A proline, set in a loop between a glutamate and a phenylalanine, marks this site on a DUF4313 domain-containing protein, a surface rich in acidic and aromatic side chains.

The target's sequence is MANTDETRPIPIVIDFLGEPTELYLTVEEYYFGGTYVGAVEADTGEPFCDVTVNLGGMPDVDGAMAFIDTNGCPKALRERLRELGLYRPTGIEEKSGFCTYPLVRLDLKAMGPYAVREEVL

The starting design, a 66-residue minibinder, is MRVRVFLFKLTDEGYRKIARFVLDDLTEEEVEFIRRYAIPGPRRNTYVLYFEYNGDIYKLFLRLEN

Predicted structure:
Amino acid sequence: MANTDETRPIPIVIDFLGEPTELYLTVEEYYFGGTYVGAVEADTGEPFCDVTVNLGGMPDVDGAMAFIDTNGCPKALRERLRELGLYRPTGIEEKSGFCTYPLVRLDLKAMGPYAVREEVL
Amino acid sequence: MRVRVFLFKLTDEGYRKIARFVLDDLTEEEVEFIRRYAIPGPRRNTYVLYFEYNGDIYKLFLRLEN
Repeated sequence: MANTDETRPIPIVIDFLGEPTELYLTVEEYYFGGTYVGAVEADTGEPFCDVTVNLGGMPDVDGAMAFIDTNGCPKALRERLRELGLYRPTGIEEKSGFCTYPLVRLDLKAMGPYAVREEVL
Repeated sequence: MRVRVFLFKLTDEGYRKIARFVLDDLTEEEVEFIRRYAIPGPRRNTYVLYFEYNGDIYKLFLRLEN
């Protein structure tokens, strides 16, 4: 029995600019602490977007909290991640520049099936 | 030093990738500019720069490579 399913993430499909777009999540830890979540194109592995945004701080010592990039991350992706239960709002927001960024709690374990492994990147 | 670049333009629907390219043979001064001015990414060799041009906002995702 091949282990193909264990090596391929579950794609997240969104409509972006009128096109169906297949994405894998990337979940990484910043070398200075904190969690990064992004998305890559499933077919190329190229960066598609950041889901979280680095505002220059570490919002949570256990690494499960992050600010969502509500301007740069497509709404379709943010909504799909919410529907899948992959993060939940804390009700806290931080302003940076022209934008307000919600602080959310990530479900890193639930993200695992959707996320590429390091050896793929 | 080589830098792989992905250029994004902010739209009403989020960042859209509009270009990708490689900058070869960067000088030490050019690399230092990236390290000083850019926002650090999750890995030590990744960086993000934001800029505005003609009223539009852009993002560069930079990966430093040897």

Every structure here is predicted, and every verdict on binding is computed from the modelled interface rather than measured.

That proline is the target's Pro47, and the binder begins with Phe6, Phe8 and Phe61 resting against it. Each mutant is compared with the baseline, meaning the best design so far.

Imagine a binder that differs from the starting design only by A38G. How would its affinity compare? It is predicted to be higher, and this mutant becomes the baseline. Neither alanine nor glycine keeps a contact with the target from this loop position, but elsewhere the binder's Leu10 settles against the target's Asn71. Glycine may let the loop adopt a more suitable shape, though the contacts do not establish that.

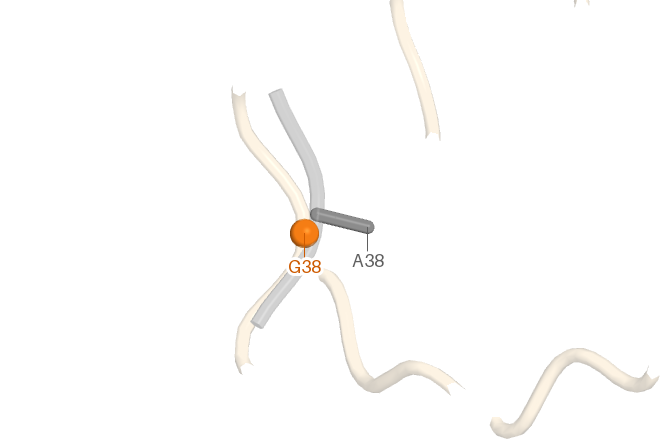
A38G, with no target residue near enough to draw; close-ups show old side chains in gray, new ones in orange and target residues in blue. Only one of the repeated predictions is pictured each time, with dashes for its possible hydrogen bonds; the discussion ignores those that don't recur across predictions.

Does a mutant with G41Y and V48R retain, exceed or fall short of the baseline's binding? It exceeds it in the prediction, and both replacements are carried forward. In the binder's loop, Gly41 only grazes the target's Tyr30, Tyr31 and Phe32, whereas Tyr41 lies against the target's Tyr36, and some neighbouring loop contacts are lost. On the third strand, Val48 has no lasting partner, while Arg48 forms a salt bridge with the target's Asp50. Pairing opposite charges plausibly helps, but the two replacements cannot be credited separately.

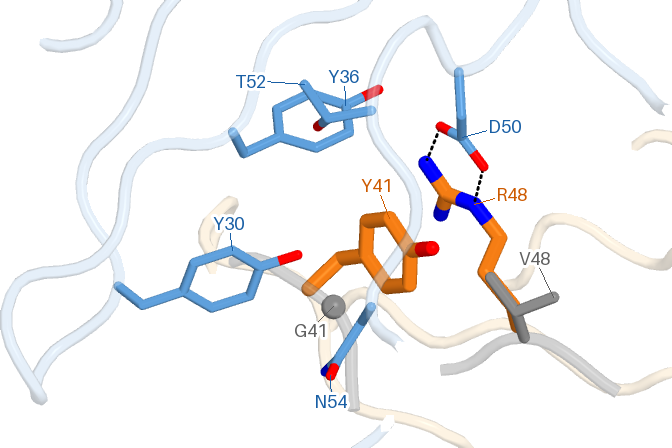
G41Y and V48R, with the target's Tyr30, Tyr36, Asp50, Thr52 and Asn54.

Which way does affinity move with V22T? Its predicted value stays about level, so the baseline stands. This second-strand position makes no steady contact as valine or as the similarly shaped threonine. The binder's Pro40 and Tyr41 pick up contacts with the target's Asn54, without evident benefit.

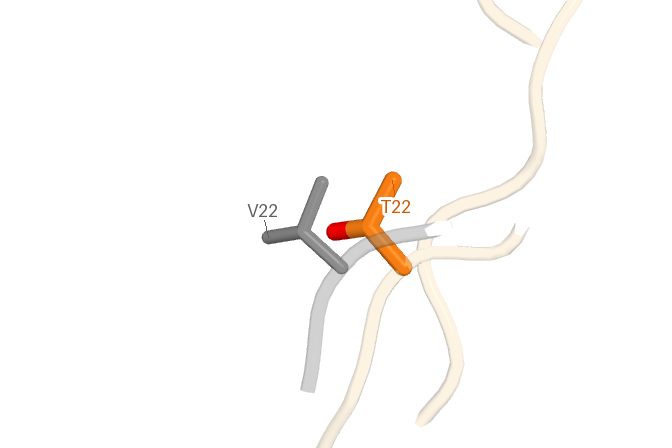
V22T, with no target residue close enough to draw.

Does F6Y improve recognition of the target? No, modelled recognition is essentially unaffected, and Phe6 stays. From the binder's first strand, either ring covers the target's Glu46 and Pro47. The ring seems to do the work, with the hydroxyl merely tolerated.

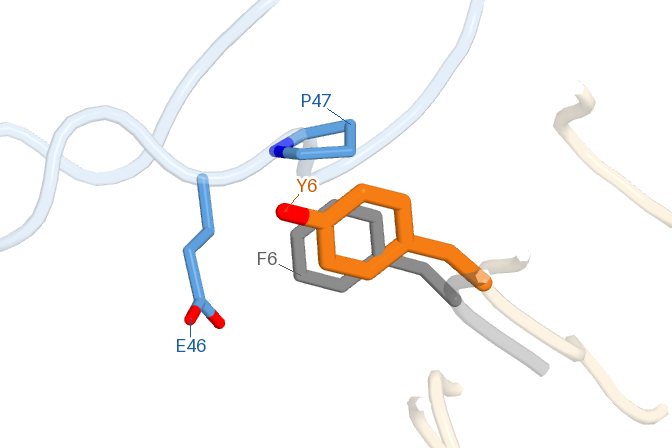
F6Y, with the target's Glu46 and Pro47.

How would you describe binding after Y41F and F61N? It is predicted to be impaired, and neither is kept. The binder's Phe41 still meets the target's Tyr36 and also reaches its Asp50. On the fourth strand, however, Phe61 lies across the target's Pro47, Cys49 and Asp50, while the smaller, polar Asn61 scarcely reaches the proline. Losing that broad aromatic cover is the likelier cause, although the pairing leaves it unproven.

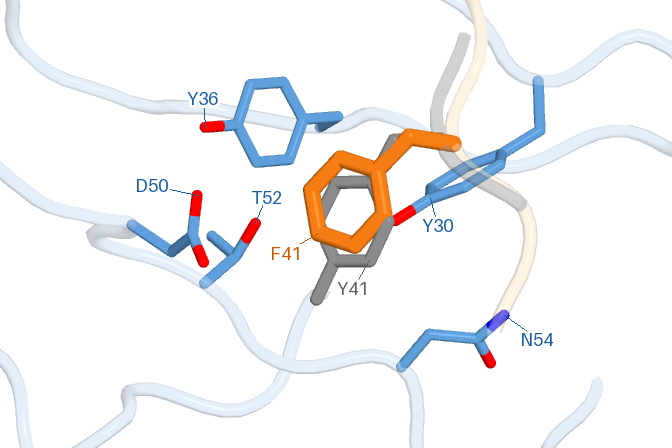
Y41F, with the target's Tyr30, Tyr36, Asp50, Thr52 and Asn54.

Suppose the baseline acquires G14Y and R16I. How does its affinity compare? The computed affinity is lower, so the mutant is set aside. The binder's loop residue Gly14 only brushes the target's Asn71 and Gly72, whereas Tyr14 touches the target's Phe16, Leu17 and Pro74 and shares a backbone hydrogen bond with its Asn71. On the second strand, Ile16 keeps the contact that Arg16 makes with the target's Leu17. Yet the binder's Phe8 leaves the target's Pro47, and the binder's Glu13 leaves the target's Leu17, suggesting that local gains come at the expense of the wider fit.

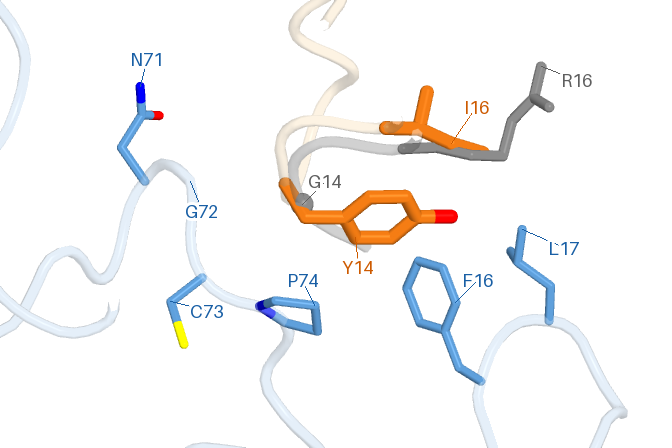
G14Y and R16I, with the target's Phe16, Leu17, Asn71, Gly72, Cys73 and Pro74.

With G14S and R48D, is the baseline's binding matched, surpassed or missed? The mutant is predicted to fall short, and is dropped. The binder's Ser14 gains a contact with the target's Pro74, but Asp48 puts a negative charge beside the target's Asp50, where arginine offers a salt bridge. Repulsion is a natural explanation. Still, both mutants that replace the binder's Gly14 lose ground, so that change may contribute.

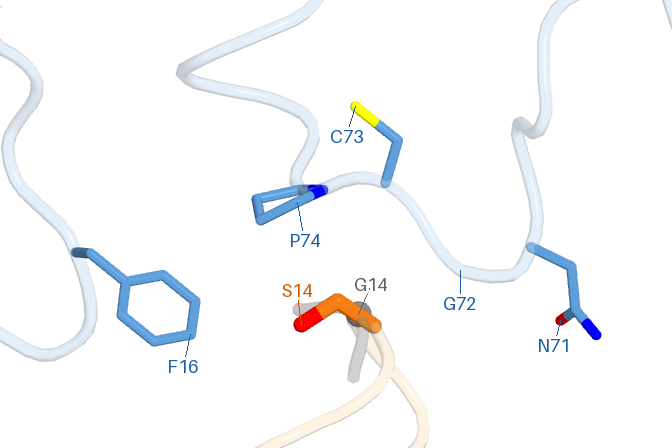
G14S, with the target's Phe16, Asn71, Gly72, Cys73 and Pro74.

In which direction do F6P and R43S send affinity? Sharply downward in the prediction, leaving the baseline in place. There, the binder's Phe6 covers the target's Glu46 and Pro47, and the binder's loop residue Arg43 forms a salt bridge with the target's Glu28. The mutant cannot be placed reliably on the target, so its contacts are unknown. Proline removes an aromatic ring and lacks the backbone NH used in strand pairing, which makes it a reasonable suspect.

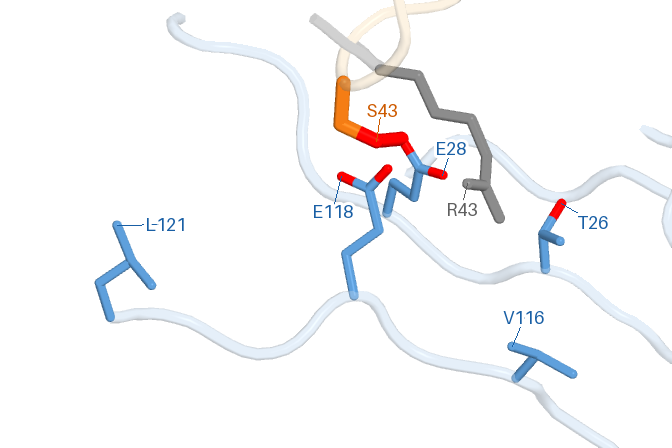
R43S, with the target's Thr26, Glu28, Val116, Glu118 and Leu121.

Do F8W and Y15F confer better recognition? No, predicted recognition becomes far worse, and both are discarded. On the first strand, Trp8 keeps the contacts of Phe8 with the target's Pro47 and Phe48, adding a hydrogen bond to the latter's backbone. On the second strand, Phe15 still touches the target's Gly72 but loses the backbone hydrogen bond that Tyr15 makes there. The binder's Lys17 also loses its bond to the backbone of the target's Pro47. Since a backbone bond does not use tyrosine's hydroxyl, the binder may have shifted, but these modest changes hardly explain so large a drop.

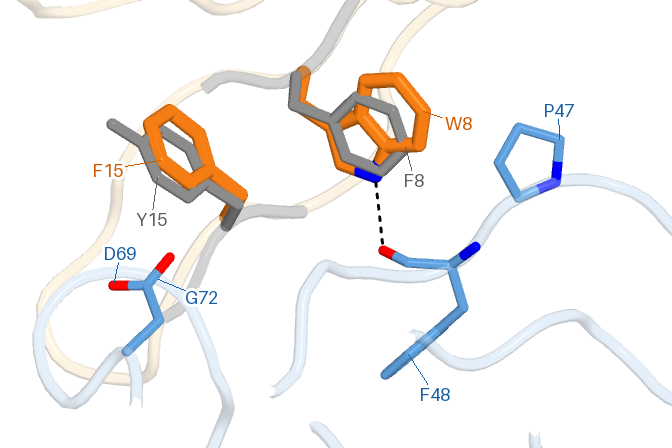
F8W and Y15F, with the target's Pro47, Phe48, Asp69 and Gly72.

What becomes of binding with F8Y alone? It is impaired in the model, so Phe8 remains. The binder's Tyr8 still leans on the target's Phe48, but trades packing against the target's Pro47 for a hydrogen bond to that residue's backbone. The binder's Leu10 also parts from the target's Asn71. A new hydrogen bond must repay the cost of stripping water from its partners, and here a plain nonpolar ring seems the better fit.

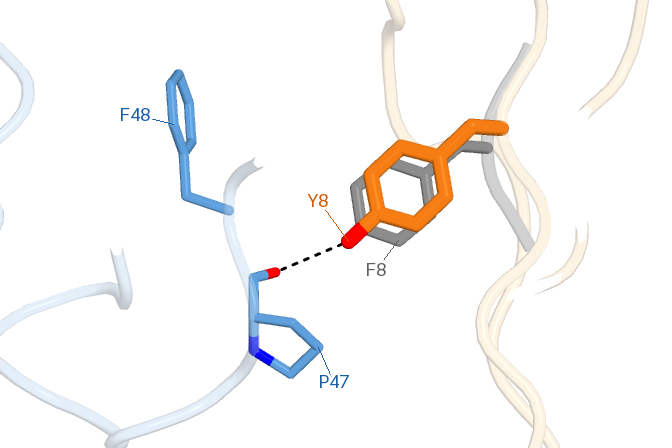
F8Y, with the target's Pro47 and Phe48.

Picture the baseline with R43D and K59E. Where would its affinity stand? It is expected to be far lower, and the baseline holds. The binder's Arg43 and its fourth-strand Lys59 form salt bridges with the target's Glu28 and Asp50, respectively, and both charges are now reversed. No dependable arrangement of the complex emerges, so repulsion from this acidic surface is an inference, and neither replacement can be singled out.

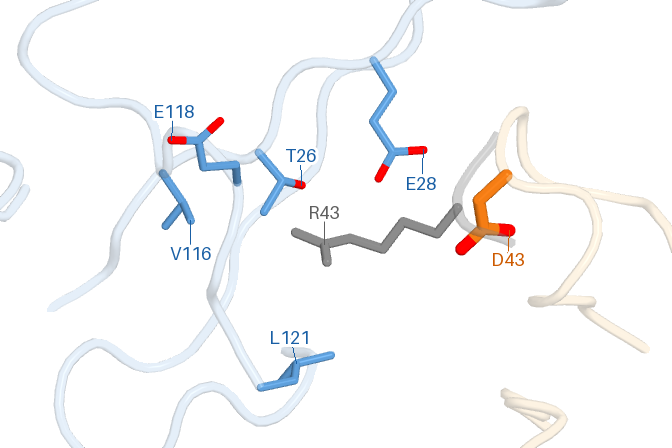
R43D, with the target's Thr26, Glu28, Val116, Glu118 and Leu121.

Does a mutant carrying F6K and P40V keep, beat or trail the baseline's binding? It is predicted to trail by a wide margin, and is not kept. Lysine puts a flexible, charged chain in place of the ring covering the target's Glu46 and Pro47. Valine replaces a loop proline that only skims the target's Tyr30 and Asn54 but may hold the loop in shape. Either could matter, and the modelled complex is too uncertain to show new contacts.

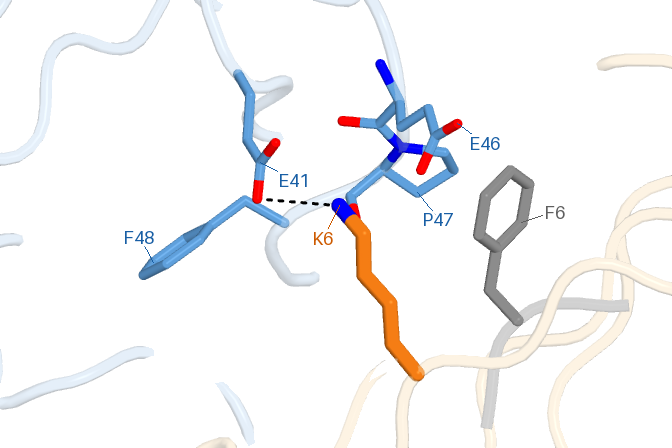
F6K, with the target's Glu41, Glu46, Pro47 and Phe48.

Where does affinity go with Y37H and Y41G? Upward, by prediction, and this mutant becomes the baseline. Position 37, in the binder's helix, has no steady target contact before or after. Restoring Gly41 gives up the ring's contact with the target's Tyr36, but the binder's Pro40 now rests on the target's Phe32 and hydrogen-bonds through its backbone to the target's Asn54. The binder's Thr11 also reaches the target's Leu17. Glycine may let the loop seat better, though His37 could help indirectly.

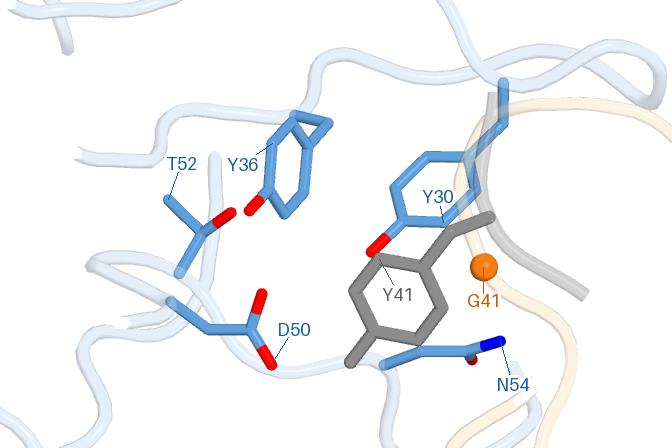
Y41G, with the target's Tyr30, Tyr36, Asp50, Thr52 and Asn54.

Is the target better recognised with F6A and E13S? No, computed recognition worsens, and neither is adopted. In the binder's loop, Ser13 reproduces the contacts of Glu13 with the target's Phe16 and Leu17, including the hydrogen bond. Ala6, however, no longer holds the target's Glu46 and Pro47, and the binder's Phe8 comes away from the target's Pro47 and Phe48. Despite new contacts elsewhere, the missing ring looks like the main cost.

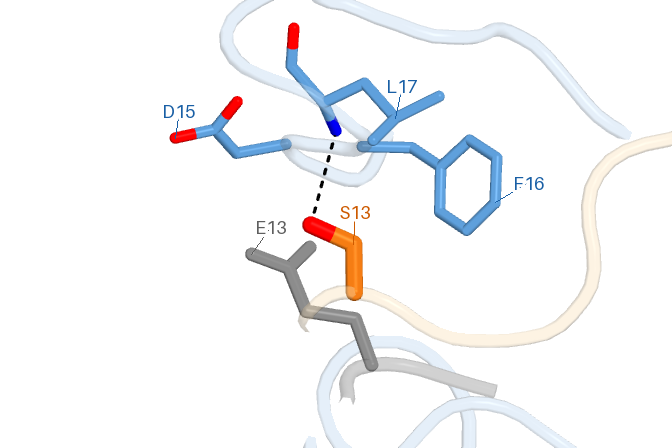
E13S, with the target's Asp15, Phe16 and Leu17.

How does binding fare with K17L and R43S? It is predicted to be about unchanged, so the baseline stays. On the second strand, Leu17 gives up the salt bridges of Lys17 with the target's Glu41 and Glu46, and its hydrogen bond to the target's Pro47. The binder's Ser43 exchanges salt bridges with the target's Glu28 and Glu119 for a hydrogen bond to the backbone of its Val120. New contacts with the target's terminal Leu121 may compensate. Tolerance of R43S here also points toward F6P in the earlier pairing, although the baseline differs.

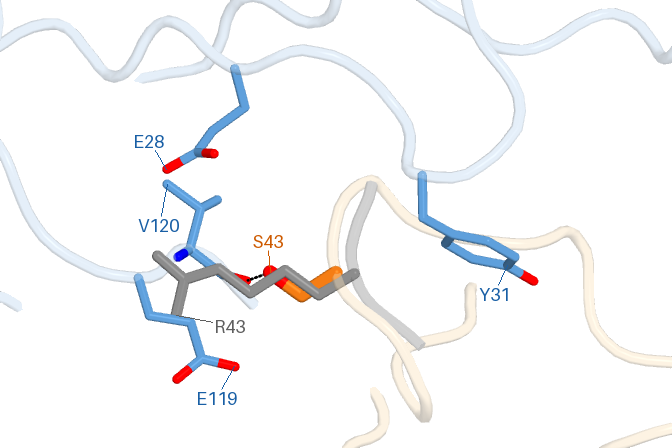
R43S, with the target's Glu28, Tyr31, Glu119 and Val120.

Consider a binder that departs from the baseline only by K17W and P40F. How would its affinity compare? The modelled affinity is lower, and both replacements are left behind. The binder's Phe40 preserves proline's contacts with the target's Phe32 and Asn54. Trp17 loses lysine's salt bridges and hydrogen bond without finding a partner, and the binder's Arg20 stops packing against the target's Glu46. Because the mutant with leucine at position 17 holds level, lost charge alone is an incomplete explanation; tryptophan's bulk or a loop loosened by losing proline may contribute.

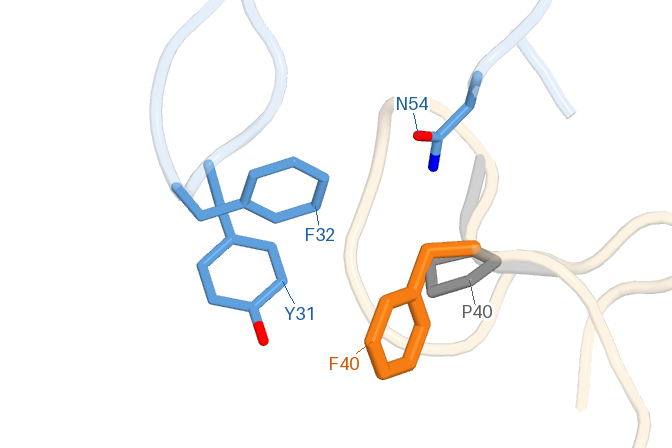
P40F, with the target's Tyr31, Phe32 and Asn54.

The best design overall carries Y37H, A38G and V48R, with position 41 back at glycine. It is predicted to bind far better than the start, through a confidently modelled interface.

Its sequence is MRVRVFLFKLTDEGYRKIARFVLDDLTEEEVEFIRRHGIPGPRRNTYRLYFEYNGDIYKLFLRLEN

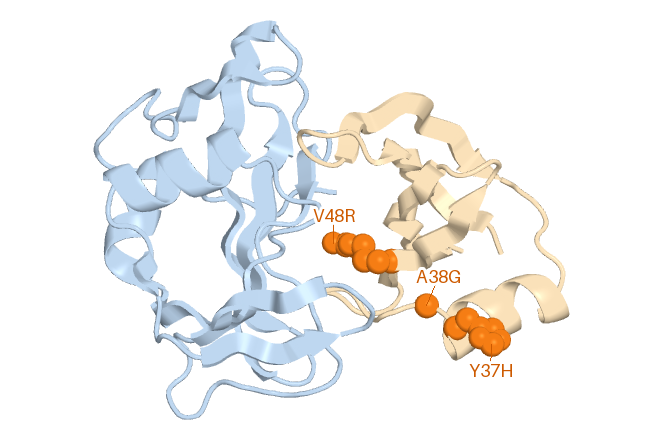
The whole final complex, with the target in pale blue, the binder in pale orange and the side chains that differ from the start as orange spheres.

So what does this target want from a binder? The predictions favor aromatic cover around the target's Pro47, supplied by binder positions 6, 8 and 61. Position 6 accepts phenylalanine or tyrosine, position 8 does best with phenylalanine among the rings tried, and position 61 probably needs its ring too. They also favor positive charge facing the target's Asp50, from the binder's Arg48 and Lys59, while the salt bridges of the binder's Lys17 and Arg43 appear more negotiable.

In the binder's loop, the predictions favor glycine at 38 and, alongside His37, at 41, with Pro40 and Pro42 lying against the target's aromatic residues. They suggest preserving the binder's Gly14 and the backbone bond from its Tyr15 to the target's Gly72. Although most of the evidence comes from paired replacements, they argue against acidic side chains at binder positions 43, 48 and 59, against removing the ring at position 6, and against gaining new contacts at the cost of the packing around the target's Pro47.